# Fitting a minibinder to a DUF559 domain-containing protein

How does a small helical protein cover a surface that is partly oily and partly polar? It has to shield the nonpolar side chains from water while leaving the polar groups with partners. That is the problem at this site on a DUF559 domain-containing protein from Sphingomonadales.

Target sequence: MPKTDELLLARARAMRSAMTQPERELWTALRSKRFAGVKFSRQVVIGRYIVDFVARFRCLIIEVDGDTHAGDEARDAVRSRWLEQRGYRVIRFTNADVMTNLDGVLQMIAVALTTIPLPDPLPEGERA

Starting binder, 64 residues: ESLSERIKREFKKLVKRVEREGTRRDREIVRYLRKVMKGKGKKIEENLSESVQRYFLRVIKALQ

The two are predicted to dock like this:
């Protein structure tokens, strides 16, 4: 049997090749440090979850919600709480947010990055 | 009171606190957030989902 981590990694690889159009639009703006010089990765395994986008050094997770699981609010809340307990902030955008107001989505991501406390960058002192 | 009105009200409270006792960094953040709220035609408080607007409100309140 494959280990749980191996199954999730295989699924994450498959999902990377099958991005939805809203996910593709957002990724085009975020990839290769294009956004504020921040590195984002997509379809990343964190714990038992595969997150749409994450900036690991900024502890920011971005999710683009599709319509495939209408009524799954409790499951989404459990997922968000688990990730938040690990120090991540989670922002969820709808497909419509991305497709009709990408500039607003990017602005909100910039707000999150500007207002999230940065991790301690070095053990050498109080200069951050 | 609409969510948009609440966002504007909480932002005014943040501005007043920063004017009274804010650091230079606090004033820079307020200037940035004001620019975000005045964005041409695509304002966060009017043109993104309610979930996103609630997140923005949480950010503003945390900075007060």
């Amino acid at each position: 049997m494959p280990k749980t981590d191996e199954l999730l990694l295989a699924r994450a690889r498959a999902m990377r090749s099958a991005m939805t159009q809203p996910e593709r639009e957002l990724w085009t703006a975020l990839r290769s440090k294009r956004f504020a010089g921040v590195k984002f990765s997509r379809q990343v395994v964190i714990g038992r979850y595969i997150v749409d986008f994450v900036a690991r050094f900024r502890c920011l997770i971005i999710e683009v919600d599709g319509d495939t699981h209408a009524g799954d609010e409790a499951r989404d809340a459990v997922r968000s709480r688990w990730l938040e307990q690990r120090g991540y902030r989670v922002i969820r955008f709808t497909n419509a947010d991305v497709m009709t107001n990408l500039d607003g989505v990017l602005q909100m991501i910039a707000v999150a990055l500007t207002t999230i406390p940065l991790p301690d960058p070095l053990p050498e002192g109080e200069r951050a | 009171e609409s969510l948009s009105e609440r966002i504007k009200r909480e932002f005014k409270k943040l501005v007043k606190r920063v004017e009274r006792e804010g650091t230079r960094r606090d004033r820079e953040i307020v200037r940035y957030l004001r620019k975000v709220m005045k964005g041409k035609g695509k304002k966060i408080e009017e043109n993104l989902s309610e979930s996103v607007q609630r997140y923005f409100l949480r950010v503003i309140k945390a900075l007060q």

Every structure here is computed, and every verdict on binding is a prediction from a modeled interface score rather than a measurement.

At the start, the binder's second and third helices lie against a helical stretch of the target running from Q107 to T115. The third also reaches the target's strand residues I91 and F93, while the connecting loop meets the target around D97 and N101. Each step makes a replacement in the baseline, the best design so far.

## Step 1: F56M

Q: The binder's F56, in helix 3, rests against target M108 and V111. What happens if methionine takes its place?

A: Predicted affinity increases greatly, and F56M joins the baseline. M56 keeps only the contact with M108. Meanwhile binder I29 reaches target T114, and binder V59 moves from target T115 to V111. A flexible chain probably lets the helices settle better than a rigid ring does.

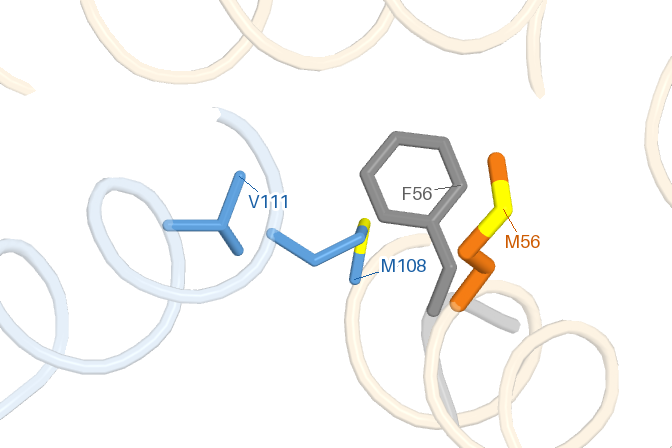
F56M beside target M108 and V111, with the old side chain gray, the new one orange and target residues blue. Dashes in these pictures mark polar contacts in a single prediction; the discussion ignores those that don't recur across predictions.

## Step 2: L48H

Q: In the binder's loop, L48 lies against target D97 and N101. How does histidine fare beside these polar neighbors?

A: It is far inferior by the score, and the baseline stays. No reliable bound arrangement emerges, so new contacts are unknown. Leucine may supply a nonpolar fit that a polar ring cannot reproduce.

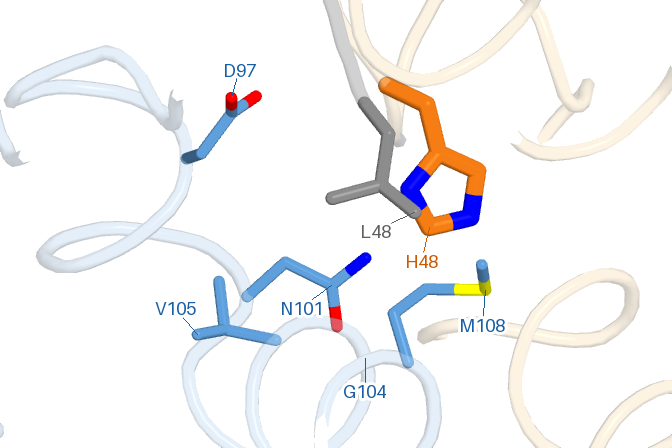
L48H laid onto the baseline pose, with target D97, N101 and G104.

## Step 3: M56G

Q: Binder M56 touches target M108. What follows when glycine removes the side chain?

A: The replacement is expected to hurt badly, so methionine remains. The binder cannot be placed with confidence. Glycine probably leaves a gap over M108, and its backbone freedom may also loosen helix 3.

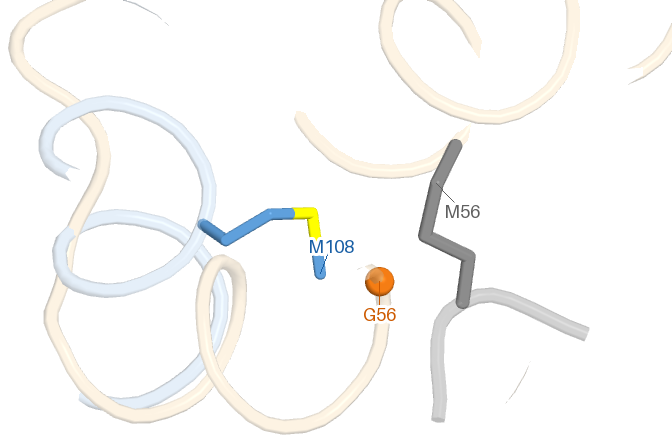
M56G overlaid on the baseline pose beside target M108.

## Step 4: R25L

Q: R25, in binder helix 2, leans on target T114. What does nonpolar leucine do here?

A: Predicted affinity decreases sharply, and arginine is retained. The variant's position on the target is uncertain, leaving no contacts to explain the loss. A sizable oily group may be poorly suited to this edge of the interface.

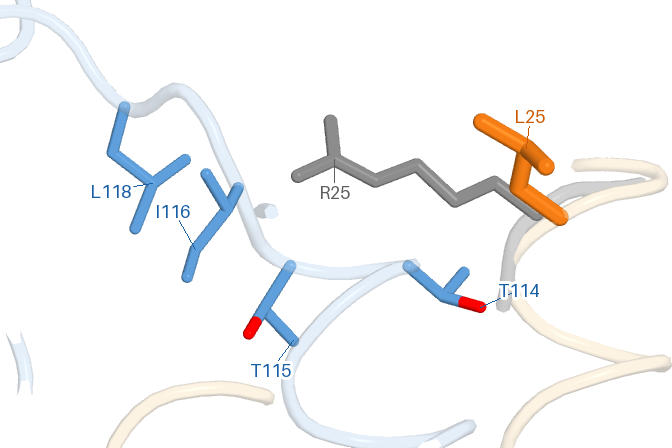
R25L laid onto the baseline pose near target T114, T115 and L118.

## Step 5: L48F

Q: Suppose the loop's L48, next to target D97 and N101, becomes phenylalanine. How does the design respond?

A: This is predicted to be very harmful, so leucine stays. The ring contacts target G104 and M108 instead of D97 and N101. Being nonpolar is evidently insufficient, and leucine's shape probably matters too.

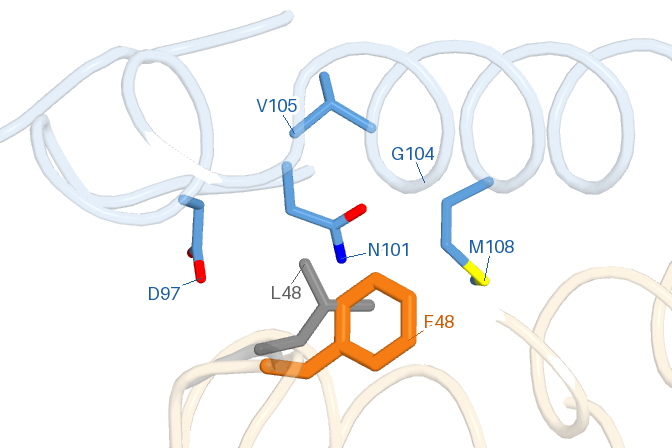
L48F among target D97, N101, G104 and M108.

## Step 6: R25Y

Q: What if tyrosine replaces binder R25, where helix 2 meets target T114?

A: The variant is inferior by the score and is set aside. Y25 only grazes T114. Like leucine, it may add hydrophobic bulk that finds little to bury itself against.

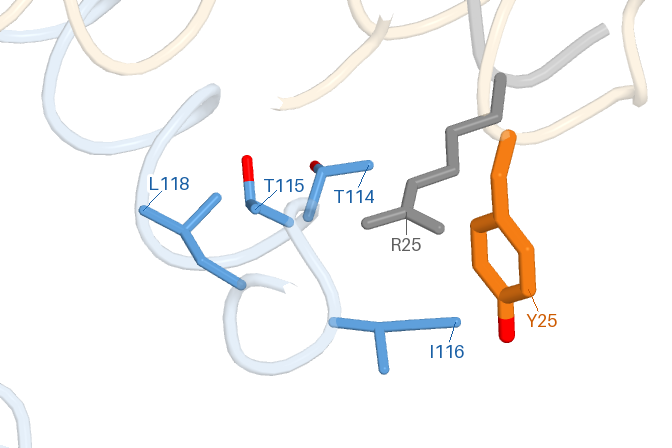
R25Y with target T114, T115, I116 and L118.

## Step 7: Y32W

Q: Y32, in binder helix 2, covers target A110 and V111. What comes of enlarging it to tryptophan?

A: Predicted affinity decreases steeply, and tyrosine stays. W32 keeps those neighbors and adds target Q107, but binder L48 loses target D97. The larger ring may shift the binder enough to disturb the loop, a reminder to look beyond the replaced residue.

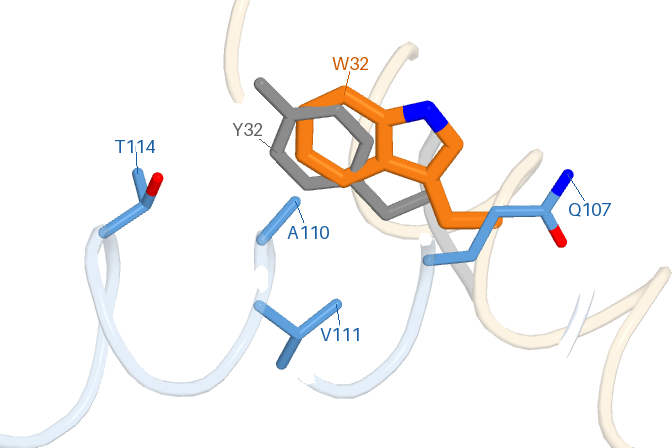
Y32W against target Q107, A110 and V111.

## Step 8: I29Q

Q: Binder I29, also in helix 2, sits against target T114 and T115. How does glutamine compare?

A: It is expected to hurt greatly and is not kept. The modeled complex is too uncertain to assign contacts. Threonine has a methyl group as well as a hydroxyl, so these target residues may present a surface better matched by isoleucine than by an amide.

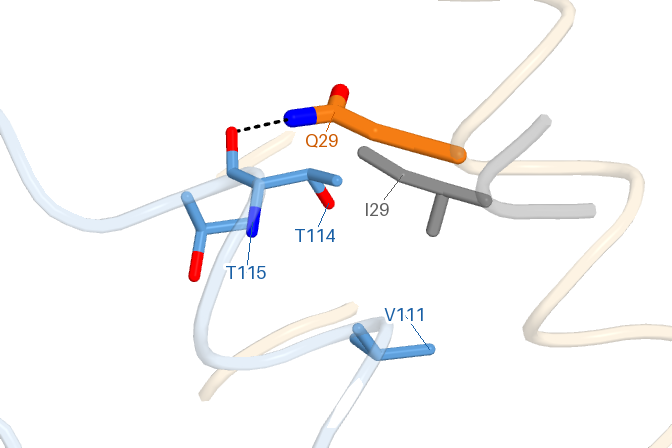
I29Q near target V111, T114 and T115.

## Step 9: V36F

Q: Farther along binder helix 2, V36 meets target Q107 and M108. What is the effect of phenylalanine?

A: By the score, the result is far inferior, and valine remains. No dependable pose is found. A likely reading is that the helices approach too closely here to admit an aromatic ring.

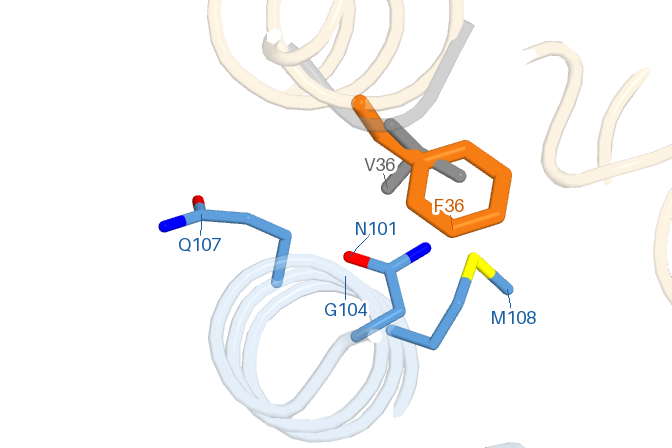
V36F overlaid on the baseline pose, with target G104, Q107 and M108.

## Step 10: S49K

Q: The binder's loop residue S49 hydrogen-bonds to target D97 through both backbone and side chain. What happens with positively charged lysine?

A: Lysine is predicted to be very harmful, so serine stays. K49 lies against target T94, and the hydrogen bonds to D97 disappear. Binder L48 also loses D97, although binder V52 gains target M108. Opposite charge apparently cannot substitute for the close geometry of serine's hydroxyl and backbone.

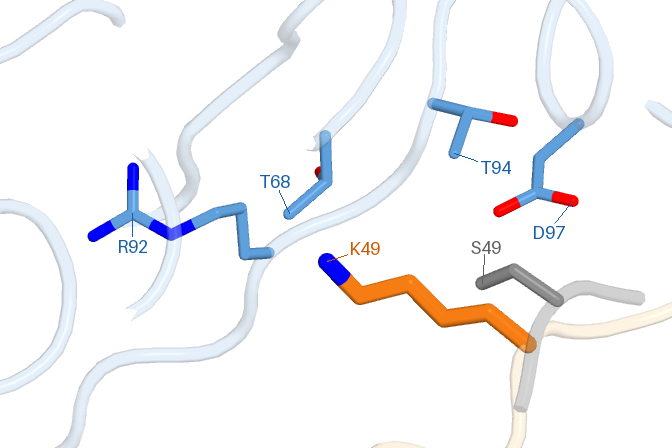
S49K with target R92, T94 and D97.

## Step 11: Q64F

Q: Q64, at the binder's C-terminus, has no lasting contact with the target. What does phenylalanine change?

A: Predicted affinity decreases, and glutamine is kept. F64 finds no regular partner either, so the contacts do not explain this result.

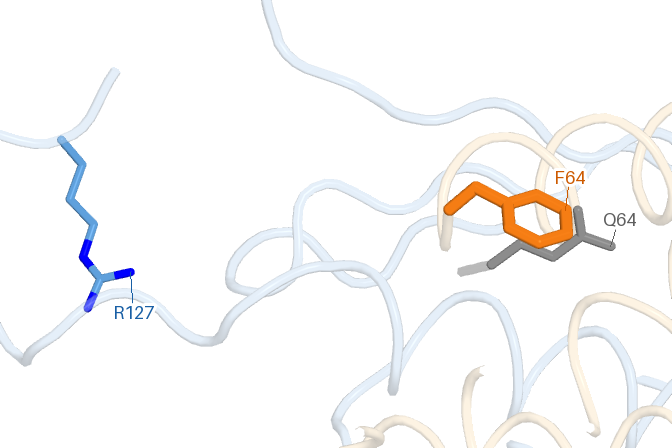
Q64F shown with target R127.

## Step 12: R25S

Q: Binder R25 rests its long side chain on target T114. How does little serine perform there?

A: The replacement is predicted to be harmless, though without advantage, so the baseline holds. S25 only brushes T114, while binder L33 picks up target M108. Arginine's charge and reach seem dispensable.

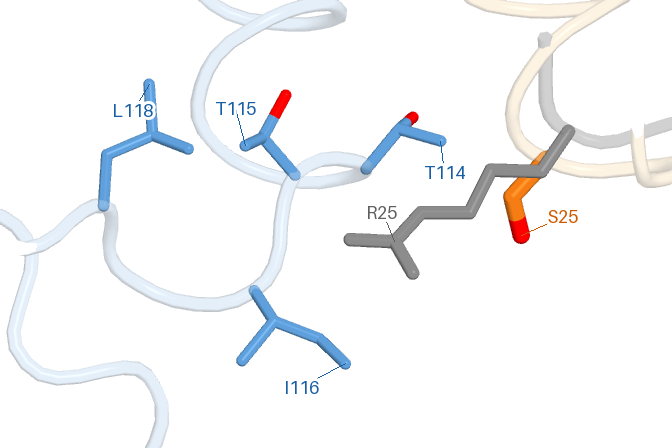
R25S beside target T114, T115 and L118.

## Step 13: R25P

Q: Proline constrains the backbone. What happens when it replaces R25, the helix 2 residue beside target T114?

A: Predicted affinity is about unchanged, and the baseline keeps arginine. P25 scarcely reaches T114, and binder L33 again gains target M108. Proline is probably tolerated because this position is near the start of the helix, where its missing backbone NH costs little.

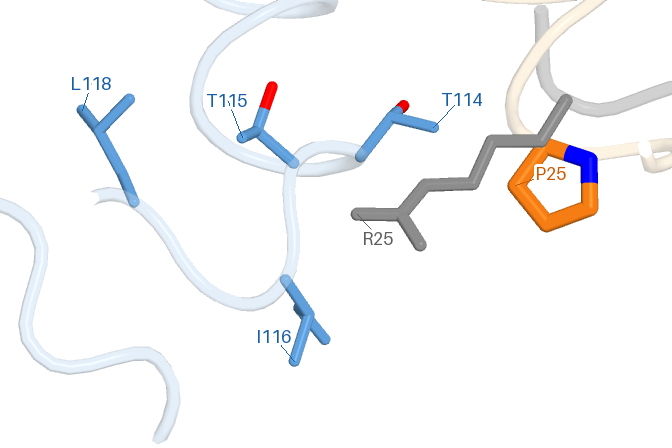
R25P near target T114, T115 and I116.

## Step 14: Y55A

Q: In binder helix 3, Y55 spans the target's strand residues R89 and I91 and its helical residues M108 and A112. What does alanine do?

A: It is expected to hurt severely, and tyrosine remains. The binder has no trustworthy placement. A methyl group presumably cannot fill the space that the ring occupies between strand and helix.

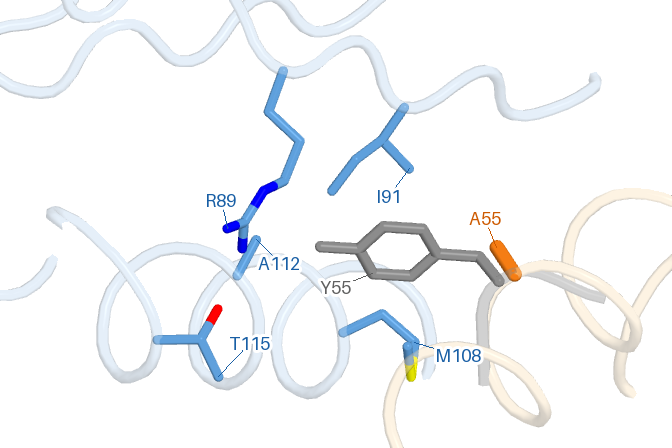
Y55A laid onto the baseline pose, with target R89, I91, M108 and A112.

## Step 15: Y55N

Q: Asparagine is a polar side chain of intermediate size. How does it serve in place of binder Y55, against target R89, I91, M108 and A112?

A: Predicted affinity decreases greatly, leaving the baseline as it is. The pose is again uncertain. The amide is probably too short and too polar for these mostly hydrophobic neighbors.

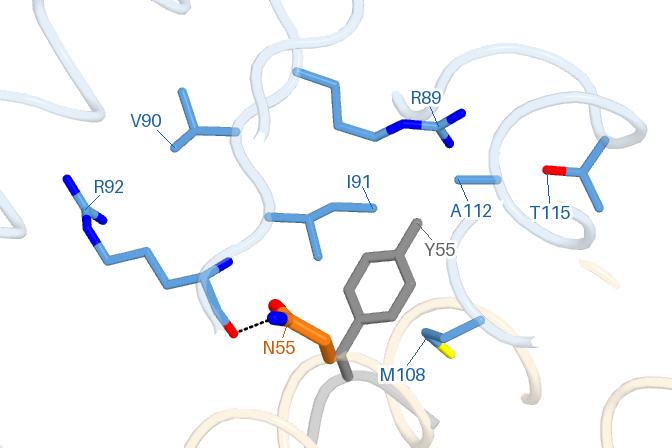
Y55N among target R89, I91, M108 and A112.

## Step 16: Y55F

Q: Phenylalanine removes only the hydroxyl of binder Y55. What follows at this junction of target strand and helix?

A: The variant is inferior by the score, though less so than alanine or asparagine, and is not adopted. F55 still touches target R89, I91, M108 and A112. The ring seems to do much of the work, and the hydroxyl adds something these contacts do not reveal.

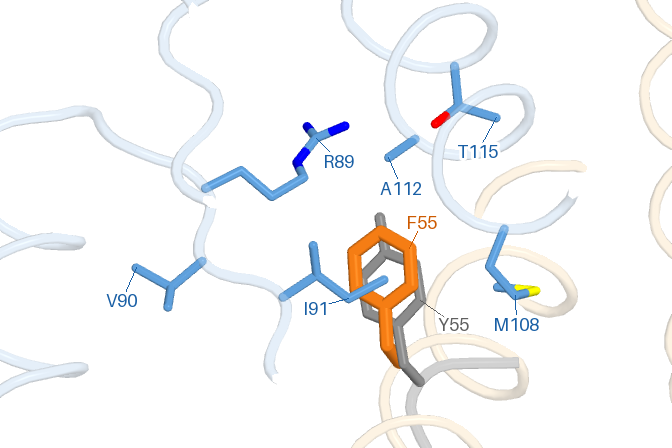
Y55F against target R89, I91, M108 and A112.

## Step 17: L48R

Q: Binder L48 adjoins target N101 and the acidic D97. What is the result of putting arginine in this loop position?

A: Arginine is predicted to be strongly harmful, and leucine stays. No convincing complex is obtained. Taken with histidine and phenylalanine, this suggests a need for a compact aliphatic side chain, despite the polar neighbors.

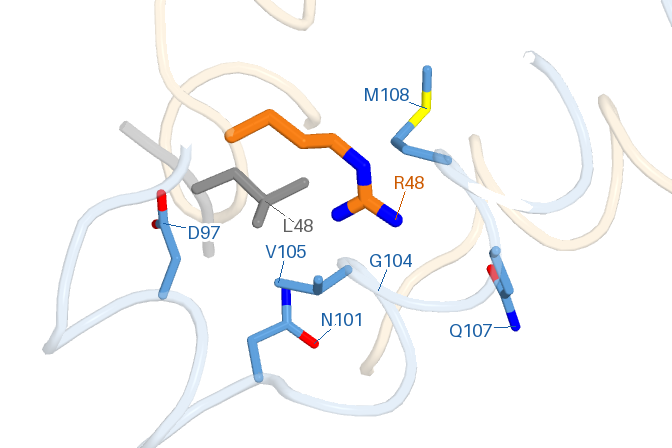
L48R near target D97, N101 and G104.

## Step 18: I44G

Q: I44, in the binder's loop, makes no persistent contact with the target. What happens when it becomes glycine?

A: The variant is superior by the score, so I44G joins F56M in the baseline. G44 just skims target N101, and binder N47 now rests against that residue. Glycine may allow a backbone turn that seats the neighboring loop residues better.

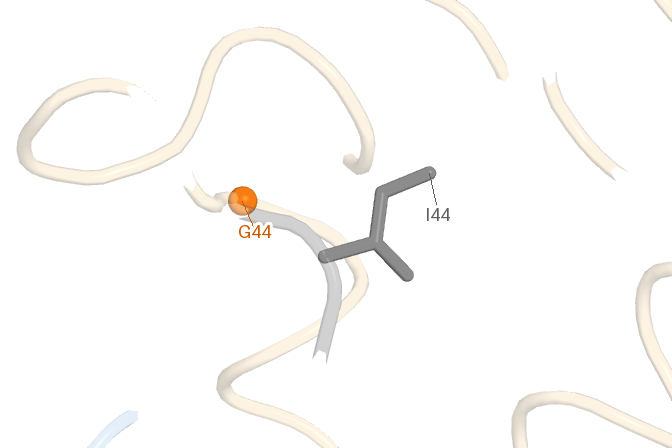
I44G, with the previous binder laid onto the new pose and no target residue near enough to be drawn.

## Step 19: Y32V

Q: Binder Y32 lies over target A110 and V111. How does the smaller, branched valine fare in helix 2?

A: Predicted affinity decreases greatly, and tyrosine is retained. V32 touches target Q107 and V111 but leaves A110, and binder N47 loses its packing against target N101. There are gains too: binder S51 hydrogen-bonds to the backbone of target R92, binder Y55 contacts target A112, and binder R58 forms a salt bridge with target E84. As with tryptophan, a different size at position 32 may shift the binder at the loop's expense, and the added contacts apparently do not compensate.

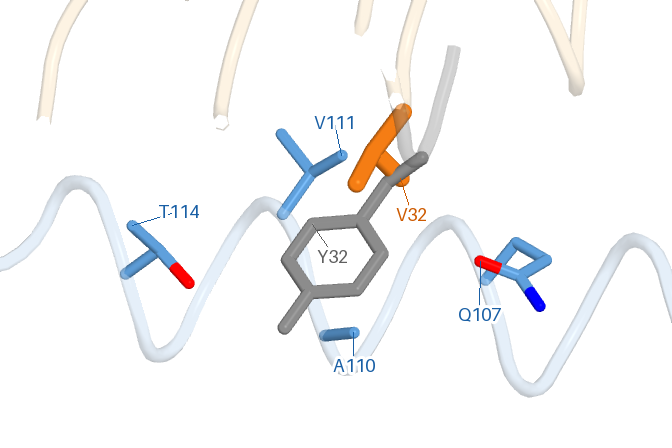
Y32V beside target Q107, A110 and V111.

## The resulting design and its interface

The best design is F56M+I44G, which is far superior to the start by the score and has a confidently predicted interface.

Final sequence: ESLSERIKREFKKLVKRVEREGTRRDREIVRYLRKVMKGKGKKGEENLSESVQRYMLRVIKALQ

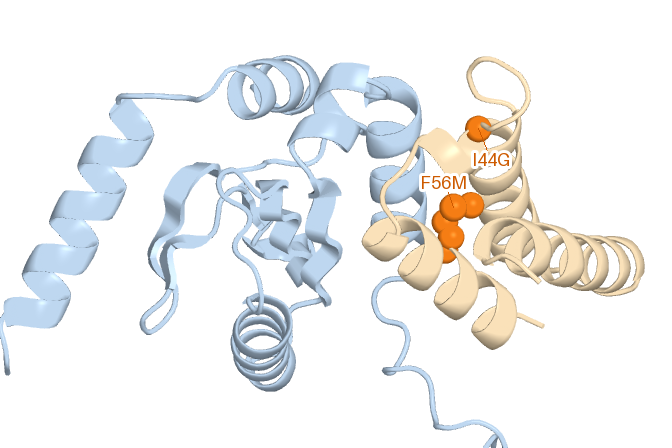
The whole final complex, with the target pale blue, the binder pale orange and the side chains that differ from the start (F56M+I44G) as orange spheres.

What, then, does this target want? The predictions favor a closely fitted, largely nonpolar face over target M108 and V111. On binder helix 3, that means flexible methionine at 56, in preference to phenylalanine or glycine, and tyrosine at 55 to bridge target I91 and M108. On helix 2, they favor isoleucine at 29 against the target's threonines, tyrosine at 32 over target A110 and V111, and a small valine at 36.

In the binder's loop, the predictions favor leucine at 48 against target D97 and N101, serine at 49 to hydrogen-bond with D97, and glycine at 44, probably for its backbone freedom. Binder position 25 is more permissive, accepting arginine, serine or proline, though leucine and tyrosine are expected to hurt.

The changes they disfavor are added bulk at binder positions 32, 36 and 48, shrinking the side chains at 32, 55 and 56, an amide at 29, a phenylalanine at the C-terminus, and long cationic side chains at 48 or 49. Across this site, predicted affinity appears to depend more on fit than on extra hydrophobic surface or opposite charge.